Fitting a helical minibinder to FAS-associated factor 1

A helix that displays leucines among charged side chains poses a double problem: a partner must cover the hydrocarbon without stripping water from charges it cannot pair. The site considered here, on FAS-associated factor 1-like isoform X1 from Drosophila kikkawai, centres on such a helix. All structures and rankings below are computed predictions, with no measured affinities behind them.

The target sequence, possibly a single domain, is: MTWENLNPKGTDLAVPRSEEPTDQSFVQNYRKQYGEPSLKFFKGNLKSAYEAACNQPDDEKKVLALYLHHSGSVLTNTLCHQVLKNDEVLTTFNNLFIVYGWDMSNATDANFFHEQLRNIISVEAADAAKNLKVEQMPAFLIIGQGTDGRIPNIAIVHGDYDDDTLQTRLQLEYSLLSGLYD

The 65-residue starting binder is: MPNLSAAEKYAILQALLEHFVDIHIEFPEENRRSGKKSPAEIKEENRKLAAVLVAILKAAKRALR

In silico complex, binder last:
Amino acid sequence: MTWENLNPKGTDLAVPRSEEPTDQSFVQNYRKQYGEPSLKFFKGNLKSAYEAACNQPDDEKKVLALYLHHSGSVLTNTLCHQVLKNDEVLTTFNNLFIVYGWDMSNATDANFFHEQLRNIISVEAADAAKNLKVEQMPAFLIIGQGTDGRIPNIAIVHGDYDDDTLQTRLQLEYSLLSGLYD
Amino acid sequence: MPNLSAAEKYAILQALLEHFVDIHIEFPEENRRSGKKSPAEIKEENRKLAAVLVAILKAAKRALR
Repeated sequence: MTWENLNPKGTDLAVPRSEEPTDQSFVQNYRKQYGEPSLKFFKGNLKSAYEAACNQPDDEKKVLALYLHHSGSVLTNTLCHQVLKNDEVLTTFNNLFIVYGWDMSNATDANFFHEQLRNIISVEAADAAKNLKVEQMPAFLIIGQGTDGRIPNIAIVHGDYDDDTLQTRLQLEYSLLSGLYD
Repeated sequence: MPNLSAAEKYAILQALLEHFVDIHIEFPEENRRSGKKSPAEIKEENRKLAAVLVAILKAAKRALR
């Protein structure tokens, strides 16, 4: 029996792990699978994405959005082929957020990312990602600057919204999480 | 009178946000079921609603600062 007969073609965006995670592989694989237009995923590691969003001067701050991909979900095709192709949605993401993508489809890669979240952002972020079920992904884990500069505030935006609702949800989350100390 | 922690203020604002998303979903559904408005009118009203909800959330955020 061939491998292909036992392993149906999936949309797994993961690549072999290296000692340093390669974000360019996720971006390249996403673009190959879903084409343009696409989200402008941050190029670099999670720590750099967090710093780019949250450790900037107040007039340049954005909000971090962690795109958590899962090829096994029934939501994935509609989100990636339709909702994330909408120009207004893409403009909203690109203007208001730094978007960092990770493929959660492989358990080993997902566990690695949970540890990155714990070490770089917070236990709360790691737990939020770990508690997502397959049918709740793809999802966006939205990370704002924490109150008093301590623990970041976290919101979960599930990938079952249509384009109008997602755009509105993103505008609301940005409004809440940006400039908490204005 | 209430002495709210920063975490409690955030939880209140996030709960309000979640409720606003529900309103944004349900309002267009009611208009579609009524049959009184065109798809274009529903879209425009939904955009106006989103702008109002954002403005209210910003005001609530300021009030809880």

Two binder helices lie against the site, meeting the target's Asp164, Thr165 and Thr168 at one end, Arg169, Leu172 and Glu173 in the middle, and Leu176 and Leu177 at the other. Each design is made from, and compared with, the best so far, called the incumbent.

The first design carries Leu13Phe and ranks far lower than the start. Leu13, on the binder's first helix, rests against target Leu176; with phenylalanine, no reliable binding arrangement is predicted. The rigid ring may be too bulky here, though there are no new contacts to confirm it. Leucine stays.

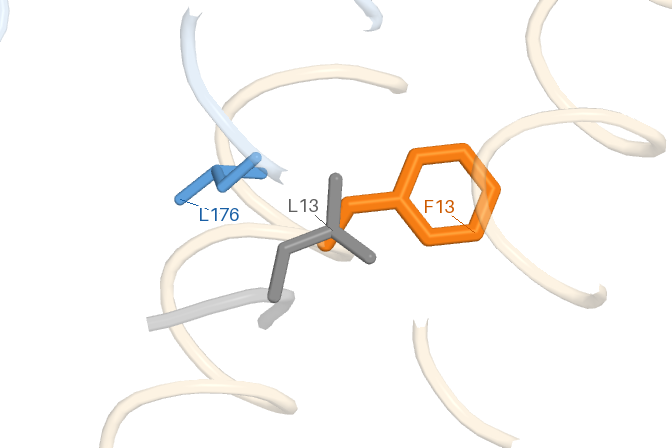
Leu13Phe beside target Leu176, with the old side chain gray, the new one orange and the target blue. The close-ups each come from a single predicted structure, whose polar contacts are dashed; the discussion ignores those that don't recur across predictions.

Leu53Phe and Val54Ile, together on the second helix, rank far lower and are dropped. Phe53 leans on target Leu172, which leucine only grazed, and Ile54 adds target Ser175 to valine's partners, Gln171 and Leu172. However, the binder shifts. Its Glu26 gains a hydrogen bond to target Tyr161, while its Tyr10 leaves target Asn153 and Leu176 and loses a hydrogen bond to the Ile154 backbone. Added bulk plausibly displaces the binder, but neither substitution can be blamed alone.

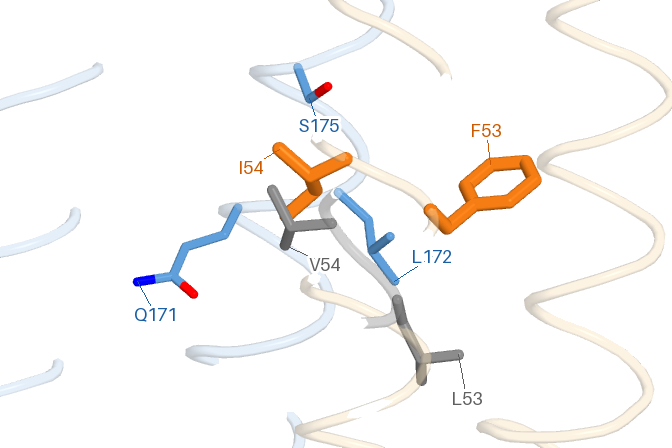
Leu53Phe and Val54Ile with target Gln171, Leu172 and Ser175.

His24Phe, on the first helix, ranks higher. Histidine lies against target Asp164 and Thr168, hydrogen bonding to the latter. Phenylalanine gives up that bond but covers both residues and Thr165 too, and binder Asn46 gains a hydrogen bond to target Asp164. Threonine offers a methyl group as well as a hydroxyl, so a nonpolar ring may suit this outwardly polar patch. This design becomes the incumbent.

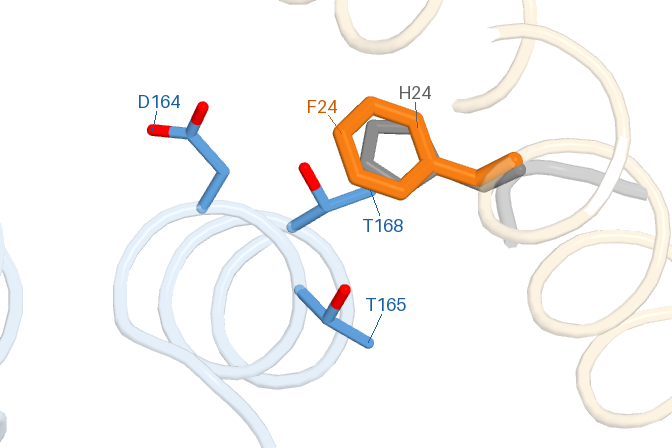
His24Phe with target Asp164, Thr165 and Thr168.

With Gln14Trp, also on the first helix, the design ranks far lower. Glutamine serves two neighbours, hydrogen bonding to target Glu173 while touching Leu176. The tryptophan variant cannot be placed with confidence, perhaps because the large indole cannot fill both roles. Glutamine is kept.

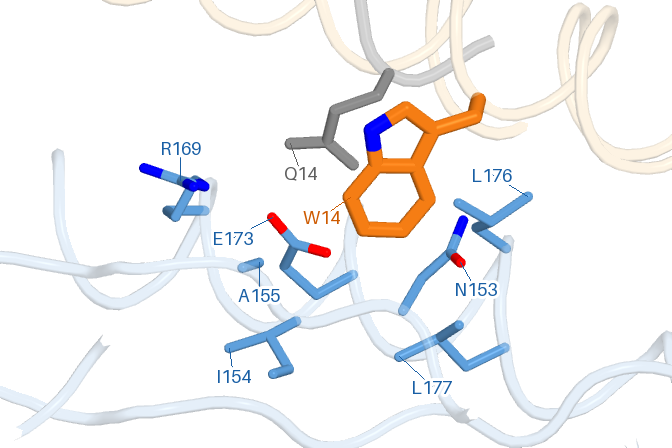
Gln14Trp amid target residues including Glu173, Leu176 and Leu177.

Asn46Leu, on the second helix, ranks far lower as well. Leucine resembles asparagine in size, but cannot hydrogen bond to target Asp164 and scarcely reaches it. Distant polar links also vanish: those from binder Tyr10, Gln14 and Glu18 to target Ile154, Glu173 and Arg169, respectively. The amide appears to help align the whole interface, and it is retained.

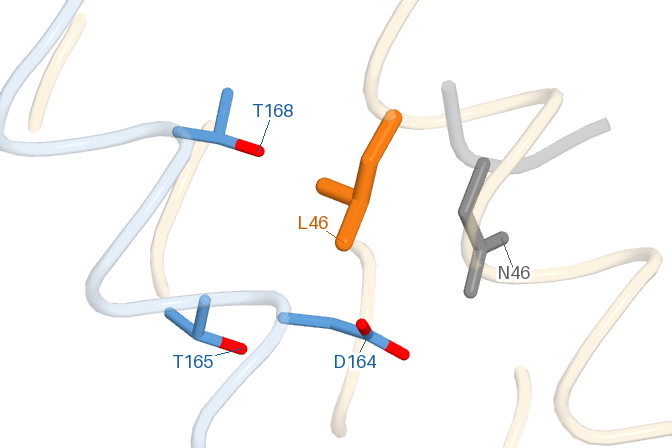
Asn46Leu near target Asp164, Thr165 and Thr168.

Tyr10Asn, early in the first helix, ranks about level with the incumbent. Tyrosine touches target Asn153, Leu176 and Leu177 and bonds to the Ile154 backbone. Asparagine keeps only the Asn153 contact, while binder Arg65 picks up target Tyr181. Either the tyrosine contributes less than its contacts suggest or the new contact compensates. The substitution is not adopted.

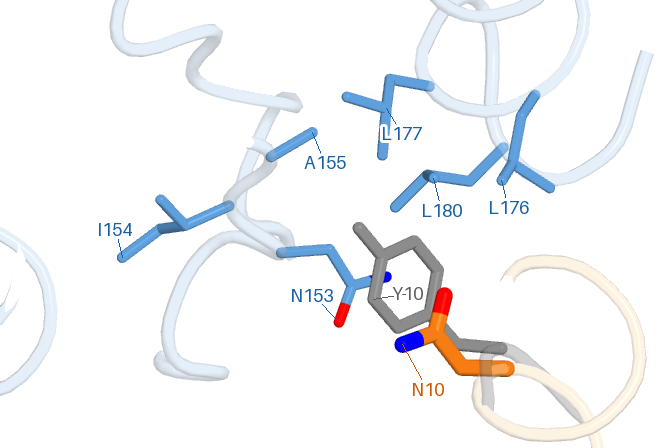
Tyr10Asn with target residues including Asn153, Ile154, Leu176 and Leu177.

A design combining Phe20Leu and Pro28Ser in the first helix ranks higher. Leucine meets target Leu172 as the ring did, position 28 has no lasting target contact before or after, and binder Leu17 loses touch with target Arg169. These contacts do not explain the gain. Leucine may fit more easily, or serine may steady the helix by restoring the backbone NH that proline lacks; the effects cannot be separated. Both substitutions join Phe24 in the new incumbent.

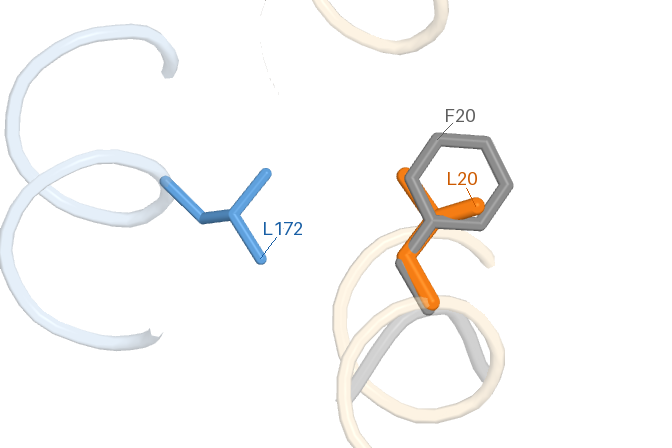
Phe20Leu beside target Leu172.

On this background, Gln14Trp again ranks far lower. This time the binder adopts a different placement, in which tryptophan abandons glutamine's bond to target Glu173, lies against Asn153, Ile154, Leu176 and Leu177, and bonds to the Ile154 backbone. In the incumbent, those are the partners of binder Tyr10. A well-surrounded side chain seems a poor trade for repositioning the binder, and Gln14 remains.

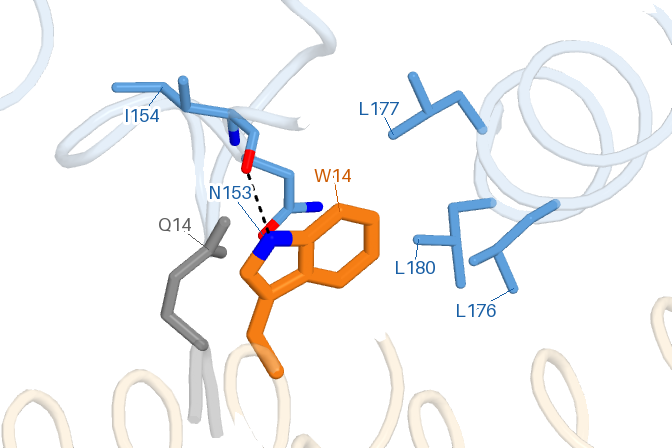
Gln14Trp with target Asn153, Ile154, Leu176 and Leu177, the old and new binders superimposed.

Ile25Val leaves the ranking essentially unchanged. Isoleucine, on the first helix, presses against target Thr165, whereas valine, one carbon smaller, just brushes it. That contact probably matters little. The incumbent stands.

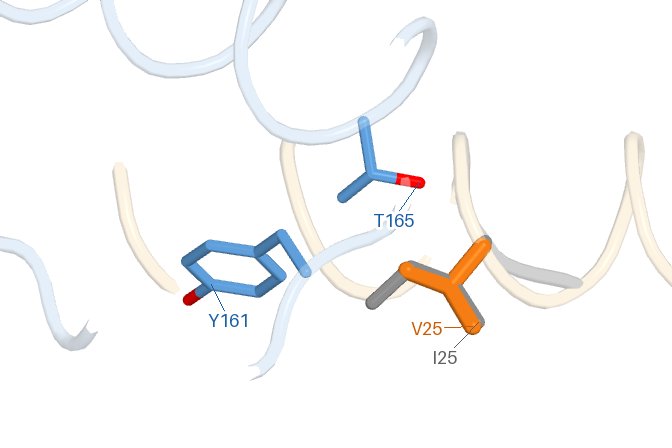
Ile25Val near target Tyr161 and Thr165.

One helical turn away, Val21Phe also ranks about the same. The ring keeps valine's contacts with target Tyr161 and Arg169 and extends to Thr165 and Leu172. Meanwhile, binder Tyr10 and Gln14 lose their hydrogen bonds to the target, and binder Leu20 parts from target Leu172. Gains and losses may cancel, and valine is kept.

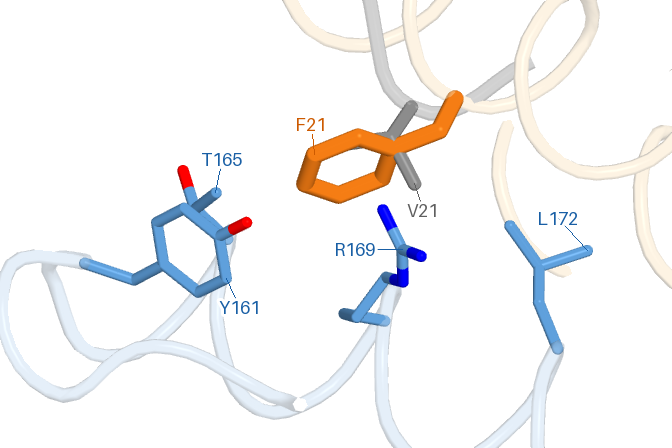
Val21Phe among target Tyr161, Thr165, Arg169 and Leu172.

Glu18Asp, midway along the first helix, roughly ties with the incumbent. The shorter acid preserves the salt bridge to target Arg169, although it sits near the like charge of target Glu173, and binder Leu57 slips off target Leu176. The ion pair apparently tolerates either length. Glutamate carries forward.

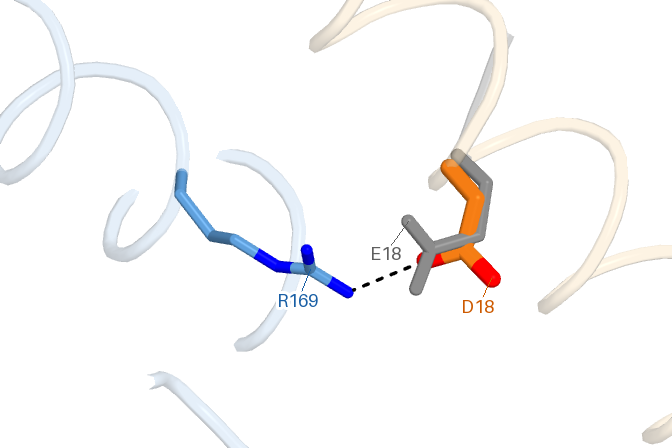
Glu18Asp beside target Arg169.

The ranking hardly moves with Tyr10His. Histidine still touches target Asn153 and Leu176, but not Leu177 or the Ile154 backbone. Among other adjustments, binder Lys61 bonds to the backbone of target Leu180 and binder Arg65 meets target Tyr181. Taken with the asparagine result, this suggests that tyrosine's hydrogen bond is dispensable, though the incumbent is unchanged.

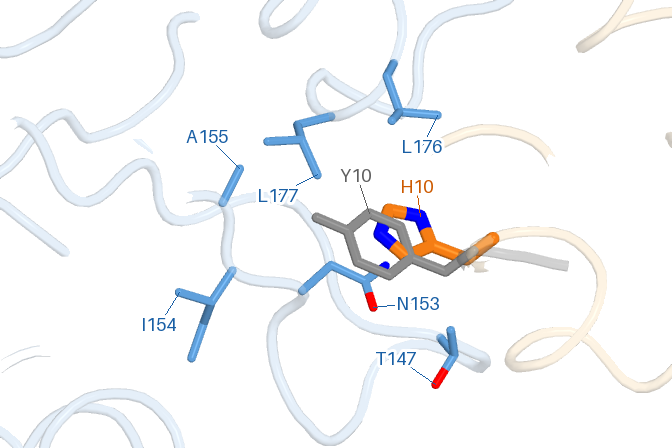
Tyr10His with target residues including Asn153, Ile154 and Leu176.

Pairing Glu18Val with Leu53Val gives a design that ranks far lower and is discarded. No dependable complex is predicted. Valine cannot replace glutamate's salt bridge to target Arg169, while binder Leu53 had only a marginal contact with target Leu172 to lose. The missing charge is a reasonable suspect, but valine also favors helices less than either original residue, so both substitutions may contribute.

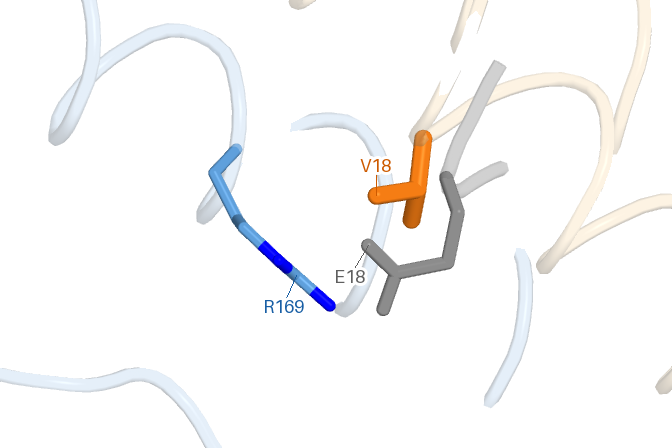
Glu18Val near target Arg169, with the variant superimposed on the earlier design.

Gln14Ile with Leu57Phe, one on each helix, ranks far lower. Isoleucine touches target Asn153 and Leu176 but cannot hydrogen bond to Glu173; phenylalanine meets target Leu172 and Leu176, as leucine did. The binder shifts, its Tyr10 loses target Asn153, Ile154 and Leu176, and its Glu18 approaches the like-charged target Glu173. The lost bond, the larger ring or both could be responsible. Neither substitution is kept.

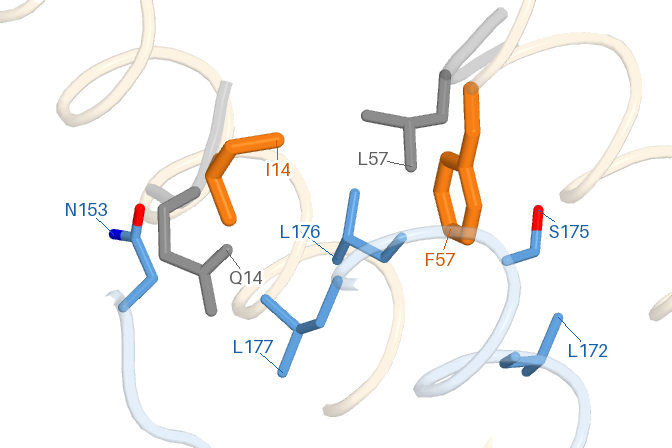
Gln14Ile and Leu57Phe with target residues including Asn153, Leu172 and Leu176, the old and new binders superimposed.

Glu18Asp combined with Lys43Glu ranks far lower. In the incumbent, binder Glu18 pairs with target Arg169, and Lys43 on the second helix forms salt bridges with target Glu88 and Asp164. The variant has no trustworthy placement and is set aside. Because Glu18Asp alone is tolerated, the charge reversal is the likely cause, presumably turning attraction to an acidic patch into repulsion.

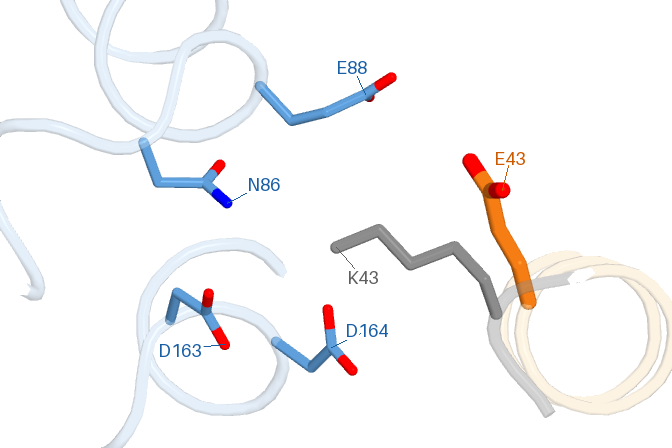
Lys43Glu facing target Asn86, Glu88, Asp163 and Asp164.

The best design overall carries His24Phe, Phe20Leu and Pro28Ser. It ranks far higher than the start, and its interface is predicted with confidence.

Its sequence is: MPNLSAAEKYAILQALLEHLVDIFIEFSEENRRSGKKSPAEIKEENRKLAAVLVAILKAAKRALR

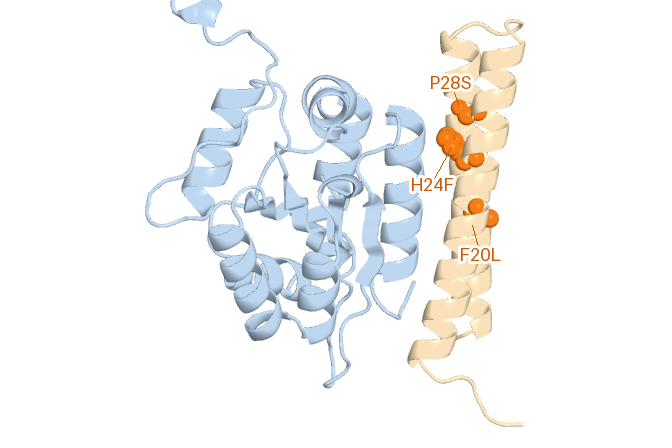
The final complex, with the target pale blue, the binder pale orange and side chains that differ from the start as orange spheres.

The predictions favor a binder that covers target Leu172 and Leu176 with moderately sized aliphatic side chains, here Leu13, Leu17, Leu20, Val54 and Leu57, and sets a nonpolar ring at position 24 over target Thr165 and Thr168. Binder Leu20 and Ser28 are supported only as a pair. Around this core, the favored side chains are polar and complementary: glutamine at 14 for target Glu173, an acid at 18 for target Arg169, lysine at 43 for target Glu88 and Asp164, and asparagine at 46 for that same aspartate.

Binder positions 10, 21 and 25 accept the alternatives tried without clear benefit. The predictions argue against large rings at 13 and 14, a hydrocarbon in place of the amide at 46, and probably an acid at 43. Less certainly, since the evidence comes from paired substitutions, they also disfavor removing the charge at 18 or adding bulk at 53, 54 and 57.